Designing a nanobody against an anti-sigma-factor antagonist

The binder covers a leucine-rich helical surface, edged by arginines, a glutamine and a loop, on an anti-sigma-factor antagonist from Sphaerotilaceae (possibly one domain of the full protein). All structures and effects on binding described here come from computation, not experiment.

Target sequence: MSHVFDLPGELTIFSAAETRTALLAWLGGLPAEPEQPIELDAGQVLDIDGAGVQLLCAFSALMSRQDRAWRLVSPGDTLIQRCRTAGLSAWIDRHAGPAGTEALS

Starting nanobody sequence: DVQLQESGGGLVQAGGSLRLSCAASGSVSSLLRMGWWRQAPGKEREFVARIYQNGDTDLADSVKGRFTISIDSAENTLALQMNRLKPEDTAVYYCFAQDWDDYWGQGTQVTVSS

Residues are numbered sequentially along each chain, not by an antibody scheme. Each mutant is made from, and compared with, the current lead: the best design so far, initially the starting nanobody.

Problem 1. Would Leu32Phe with Arg33Pro be a step backward for this binder? Solution: Yes, predicted binding worsens greatly. In the lead's CDR1, Leu32 rests against target Leu24 and Leu27, while Arg33 hydrogen-bonds to target Gln66. The mutant cannot be placed reliably on the target. Phenylalanine may crowd the leucines and proline may distort the loop, but their effects cannot be separated.

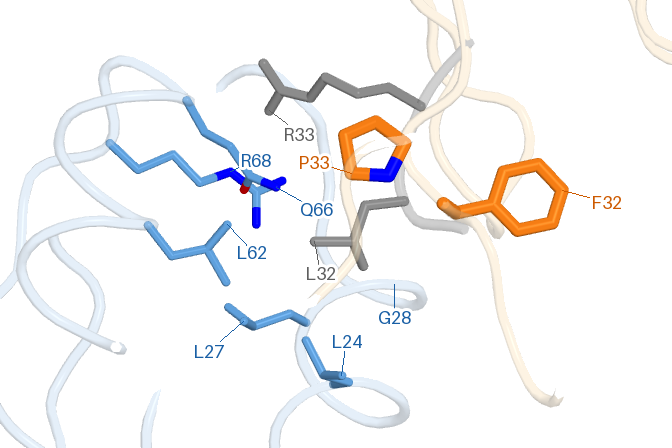
Leu32Phe and Arg33Pro near target Leu24, Leu27 and Gln66, with old side chains gray, new ones orange and target residues blue. Each close-up shows one of several predicted models, with close polar atoms joined by dashes; only those that persist from model to model count as bonds in the text.

Problem 2. Can you tell whether Asp102Tyr damages the interface? Solution: Yes, binding is predicted to suffer severely. Asp102 in CDR3 forms a salt bridge with target Arg65, whereas the mutant has no dependable bound arrangement. Tyrosine removes the charge and adds a bulky ring, and either could be responsible.

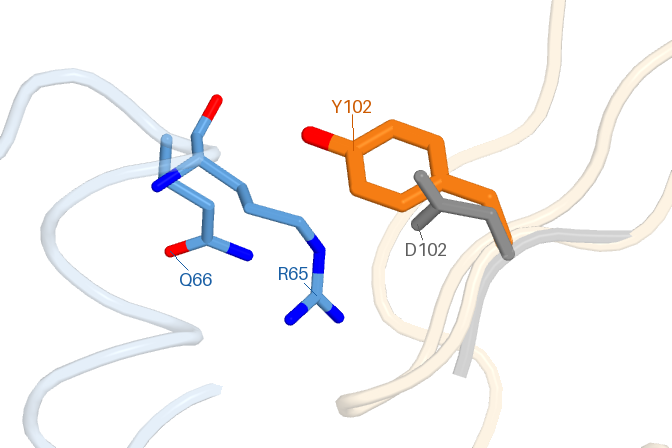
Asp102Tyr laid onto the earlier design's pose, with target Arg65 and Gln66.

Problem 3. Does Thr57Ile confer improved recognition of the target? Solution: Yes, predicted recognition improves, and this mutant becomes the current lead. Neither threonine nor isoleucine at this CDR2 position touches the target consistently, so the contacts do not explain the gain.

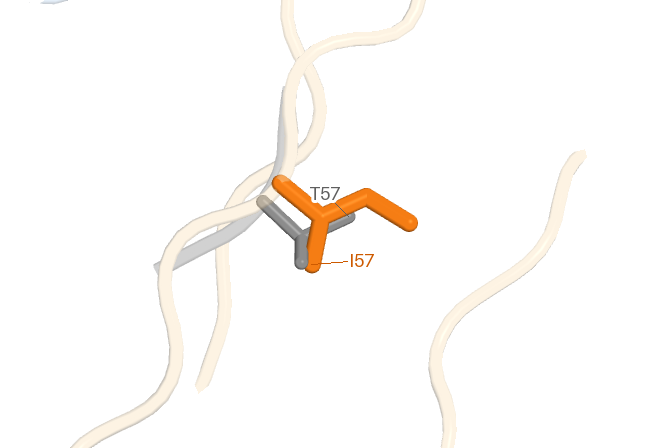
Thr57Ile, with no target residue close enough to be drawn.

Problem 4. Is Asp56Trp a gain-of-affinity substitution? Solution: No, it sharply reduces predicted affinity. In the current lead, Asp56 of CDR2 lies against target Ala32 and hydrogen-bonds to its backbone. With tryptophan, the modelled complex becomes uncertain. The large indole cannot accept a hydrogen bond as a carboxylate does, which may account for the loss.

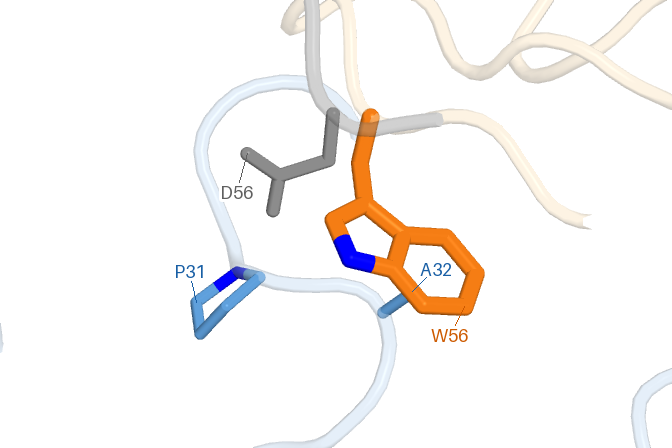
Asp56Trp beside target Pro31 and Ala32.

Problem 5. With Asp56Leu, does the binder become less sticky toward the target? Solution: Yes, it is predicted to be far less sticky. Again no trustworthy complex emerges. Leucine is much nearer aspartate in size but cannot hydrogen-bond to the backbone of target Ala32, suggesting that polarity matters here beyond bulk.

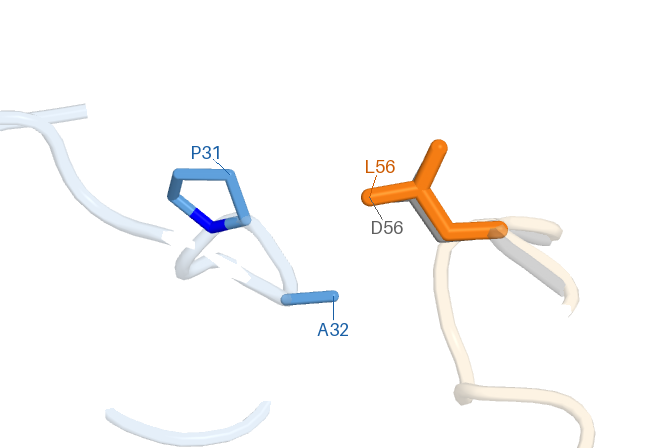
Asp56Leu laid onto the earlier design's pose, with target Pro31 and Ala32.

Problem 6. Would Arg33Asp with Trp100Ile set this binder back? Solution: Yes, predicted binding falls a long way. Trp100 in CDR3 nestles among target Arg20, Leu23, Leu24, Leu55, Ala58, Phe59 and Leu62, while binder Arg33 touches target Gln66 close to the like-charged Arg68. The mutant's position on the target is unresolved. Isoleucine probably underfills the hydrophobic pocket, although the charge reversal at position 33 could also be to blame.

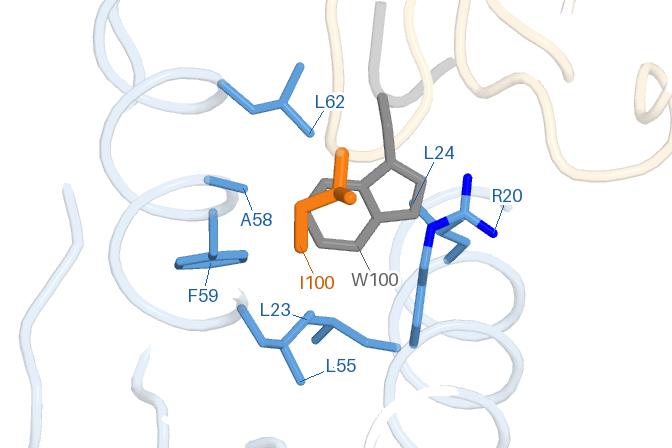
Trp100Ile among target Arg20, Leu23, Leu24, Leu55, Ala58, Phe59 and Leu62.

Problem 7. Can you tell whether Arg33Thr harms the interface? Solution: Yes, modelled binding suffers heavily, and no reliable placement is found. Removing a positive charge near target Arg68 might seem helpful, but the short threonine may not reach target Gln66 as arginine does. This single mutation suggests that Arg33 contributes more than any repulsion costs.

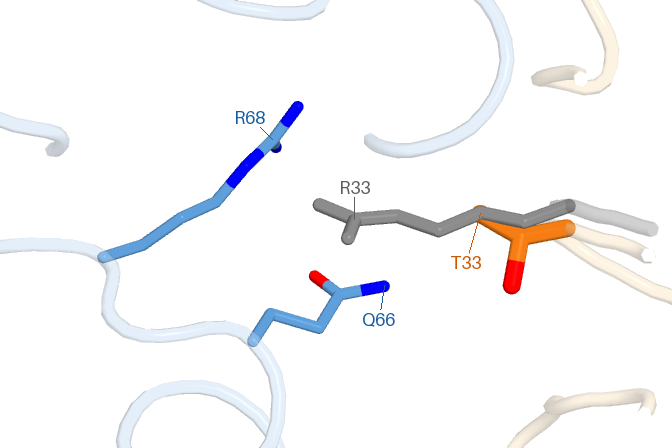
Arg33Thr near target Gln66 and Arg68.

Problem 8. Does Asn54Ser with Gln98Asp improve recognition of the target? Solution: Yes, computed recognition improves, and both mutations enter the current lead. In CDR2, Ser54 grazes target Gly28, Leu30 and Pro31 as asparagine did, and now Ala32 too. In CDR3, Asp98 keeps the hydrogen bond to target Gln66 but gives up glutamine's packing against Leu62 and Gln66. Like-charge approaches also disappear between binder Arg33 and target Arg68, and between binder Asp58 and target Glu33. An acid plausibly suits this arginine-rich edge, but neither mutation can be credited alone.

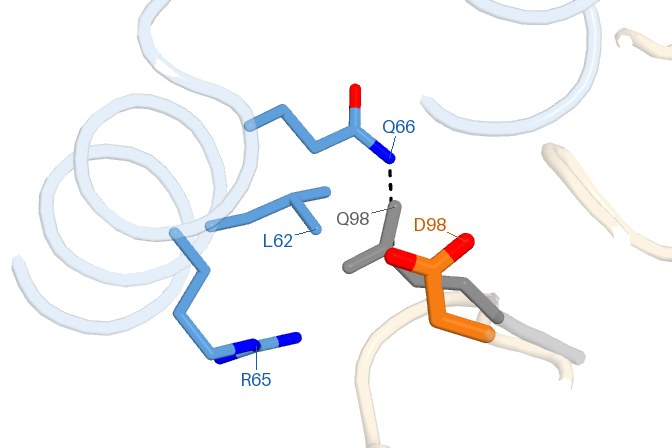
Gln98Asp with target Leu62, Arg65 and Gln66.

Problem 9. Is Leu32Ser a gain-of-affinity substitution? Solution: No, predicted affinity drops steeply. Binder Leu32 now sits against target Leu24, Leu27 and Leu62, while the serine mutant yields no credible complex. A small, polar side chain would presumably leave this greasy patch poorly covered.

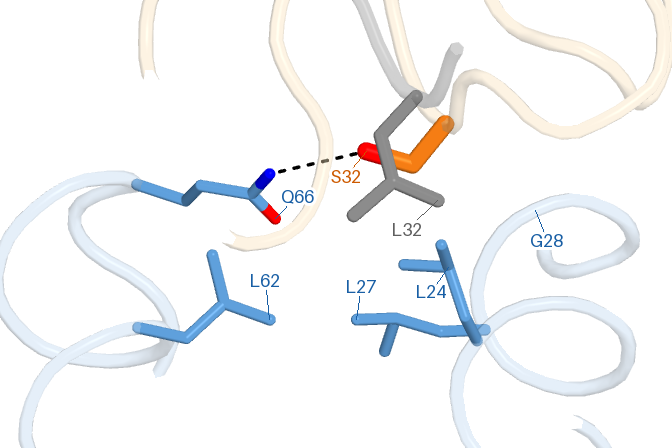
Leu32Ser facing target Leu24, Leu27, Gly28, Leu62 and Gln66.

Problem 10. With Tyr52Trp, does the binder become less sticky? Solution: No, it is predicted to become much stickier, and this mutant takes over as the current lead. Tyr52 in CDR2 contacts only target Ala32, whereas tryptophan also reaches Gln66 and Arg68. The broader ring probably helps by spanning the gap between the target's loop and helix end. The gain comes even though binder Asp102 loses its salt bridge to target Arg65, and binder Arg33 now lies close to that same positive residue.

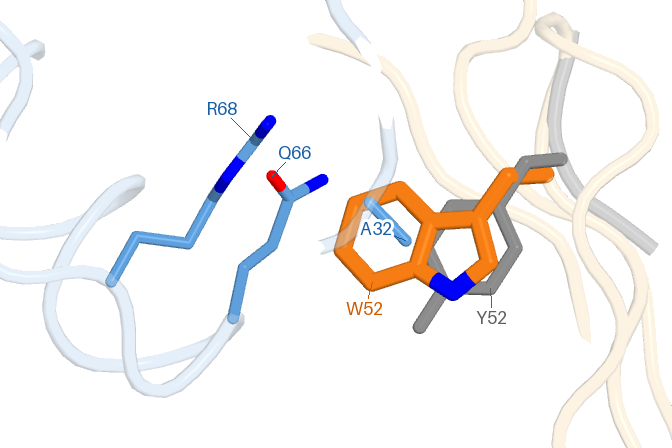
Tyr52Trp with target Ala32, Gln66 and Arg68.

Problem 11. Would Asp56Phe be a step backward? Solution: Yes, and a large one in predicted binding. Phenylalanine still touches target Ala32 but loses the hydrogen bond to its backbone, and binder Asp58 comes near the like-charged target Glu33. As with tryptophan and leucine, nonpolar contact seems a poor replacement for that bond.

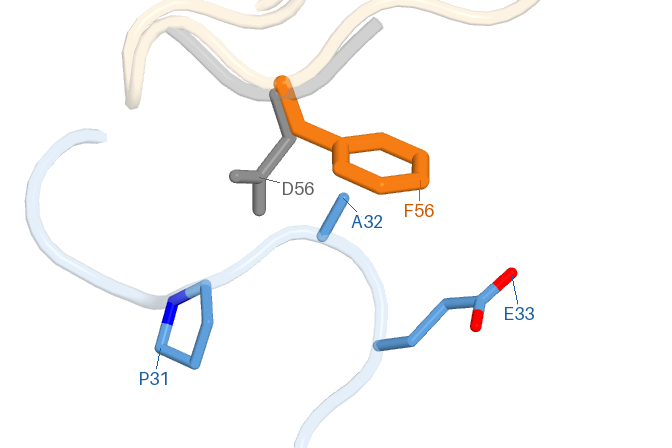
Asp56Phe beside target Pro31, Ala32 and Glu33.

Problem 12. Can you tell whether Arg33Gln with Asp102Tyr damages the interface? Solution: Yes, binding is expected to suffer badly. In the current lead, Arg33 leans on target Gln66 and Asp102 on target Arg65; the mutant's bound orientation is unclear. Asp102Tyr was already costly alone in the starting design, so this result says little about glutamine at position 33.

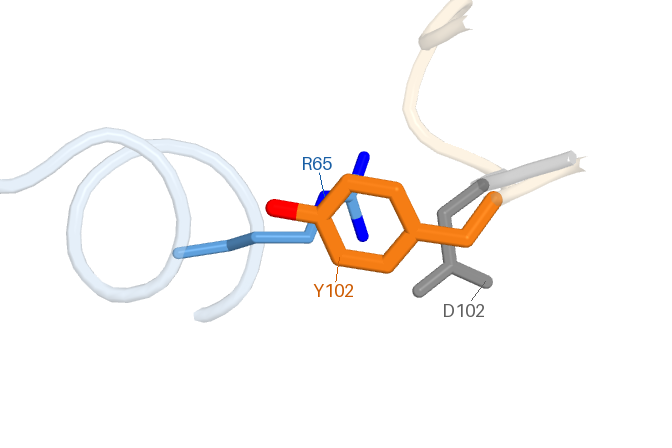
Asp102Tyr laid onto the earlier design's pose, with target Arg65.

Problem 13. Does Asp56His confer improved recognition? Solution: No, predicted recognition worsens. Histidine stays in contact with target Ala32, but the backbone hydrogen bond is gone. The loss is milder than with the hydrophobic replacements, perhaps because histidine is polar, yet it apparently cannot reproduce aspartate's geometry or charge.

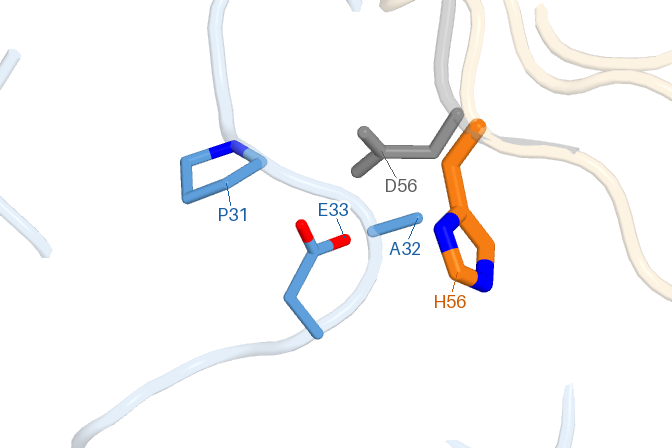
Asp56His beside target Pro31, Ala32 and Glu33.

Problem 14. Are Asp98Gly and Asp99Glu together a gain-of-affinity change? Solution: No, they greatly reduce predicted affinity. In the current lead's CDR3, Asp98 makes a salt bridge with target Arg65 and a hydrogen bond to Gln66, while Asp99 touches target Leu24 and hydrogen-bonds to Arg65 through backbone. The mutant cannot be positioned with any certainty. Glycine removes the carboxylate and may loosen the loop, though the longer glutamate could also contribute.

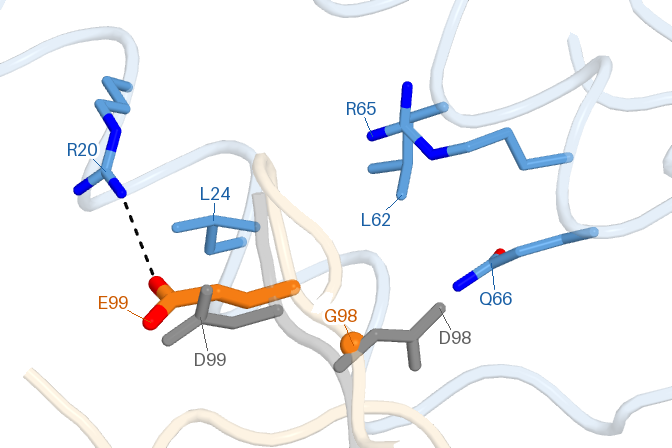
Asp98Gly and Asp99Glu with target Arg20, Leu24, Leu62, Arg65 and Gln66.

Problem 15. With Ser30Arg and Asp99Asn, does the binder become less sticky? Solution: Yes, it is less sticky in the prediction. Both positions still touch target Leu24, and Asn99 retains the backbone hydrogen bond to target Arg65, so the contacts do not explain the decline. Together the mutations make the binder more positive, which may be unwelcome on a surface bordered by arginines.

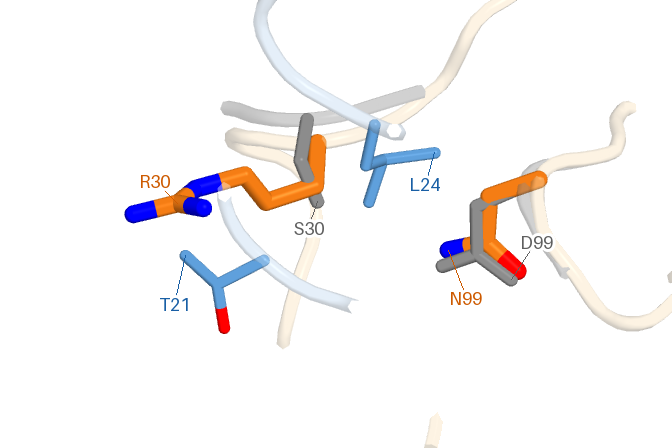
Ser30Arg and Asp99Asn near target Thr21 and Leu24.

Problem 16. Would Asp99Asn with Asp102Ala be a step backward? Solution: No, for predicted binding it is more like standing still, and the current lead is kept. Asn99 preserves aspartate's contacts, and Ala102 still touches target Arg65, although binder Ser30 loses contact with target Leu24 and binder Leu32 with target Leu62. Both charges appear dispensable in this lead. That casts suspicion, without proof, on Ser30Arg in the previous mutant, and hints that tyrosine's bulk was the trouble at position 102.

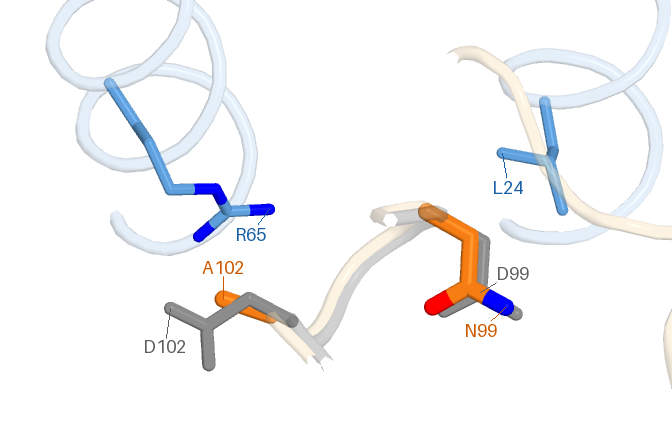
Asp99Asn and Asp102Ala with target Leu24 and Arg65.

The best design overall is mutant 10, carrying Tyr52Trp, Asn54Ser, Thr57Ile and Gln98Asp. Its interface is modelled with confidence, and its predicted binding is far better than that of the starting nanobody.

Final sequence: DVQLQESGGGLVQAGGSLRLSCAASGSVSSLLRMGWWRQAPGKEREFVARIWQSGDIDLADSVKGRFTISIDSAENTLALQMNRLKPEDTAVYYCFADDWDDYWGQGTQVTVSS

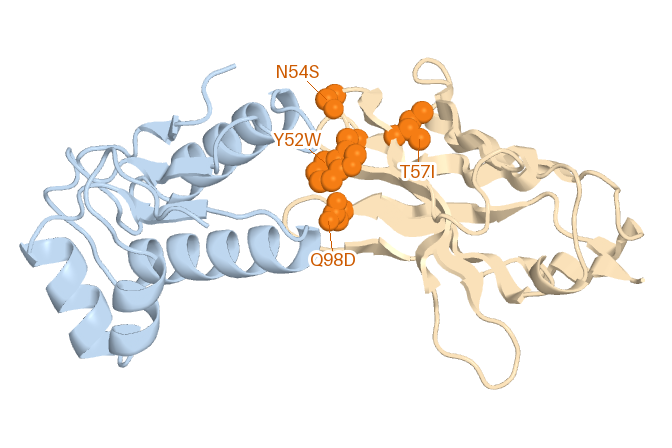
The whole final complex, with the target pale blue, the binder pale orange and side chains that differ from the start as orange spheres.

What does this target want from a binder? The predictions favor a hydrophobic center, with binder Trp100 filling the helical pocket and Leu32 covering target Leu24, Leu27 and Leu62. Serine is a poor substitute at position 32; the case for Trp100 rests mainly on its contacts, since it was never changed alone.

Around that center, the predictions favor a broad aromatic, tryptophan, at binder position 52, reaching target Ala32, Gln66 and Arg68. They also favor aspartate at 56 for the target's loop backbone, arginine at 33 against target Gln66, and aspartate at 98 beside target Arg65 and Gln66, introduced together with Ser54. Isoleucine is preferred at 57 for reasons the contacts do not reveal, while positions 99 and 102 jointly tolerate asparagine and alanine.

The predictions argue against rings or hydrophobic side chains at binder position 56, threonine at 33 and tyrosine at 102. Less directly, they also discourage glycine at 98 and arginine at 30.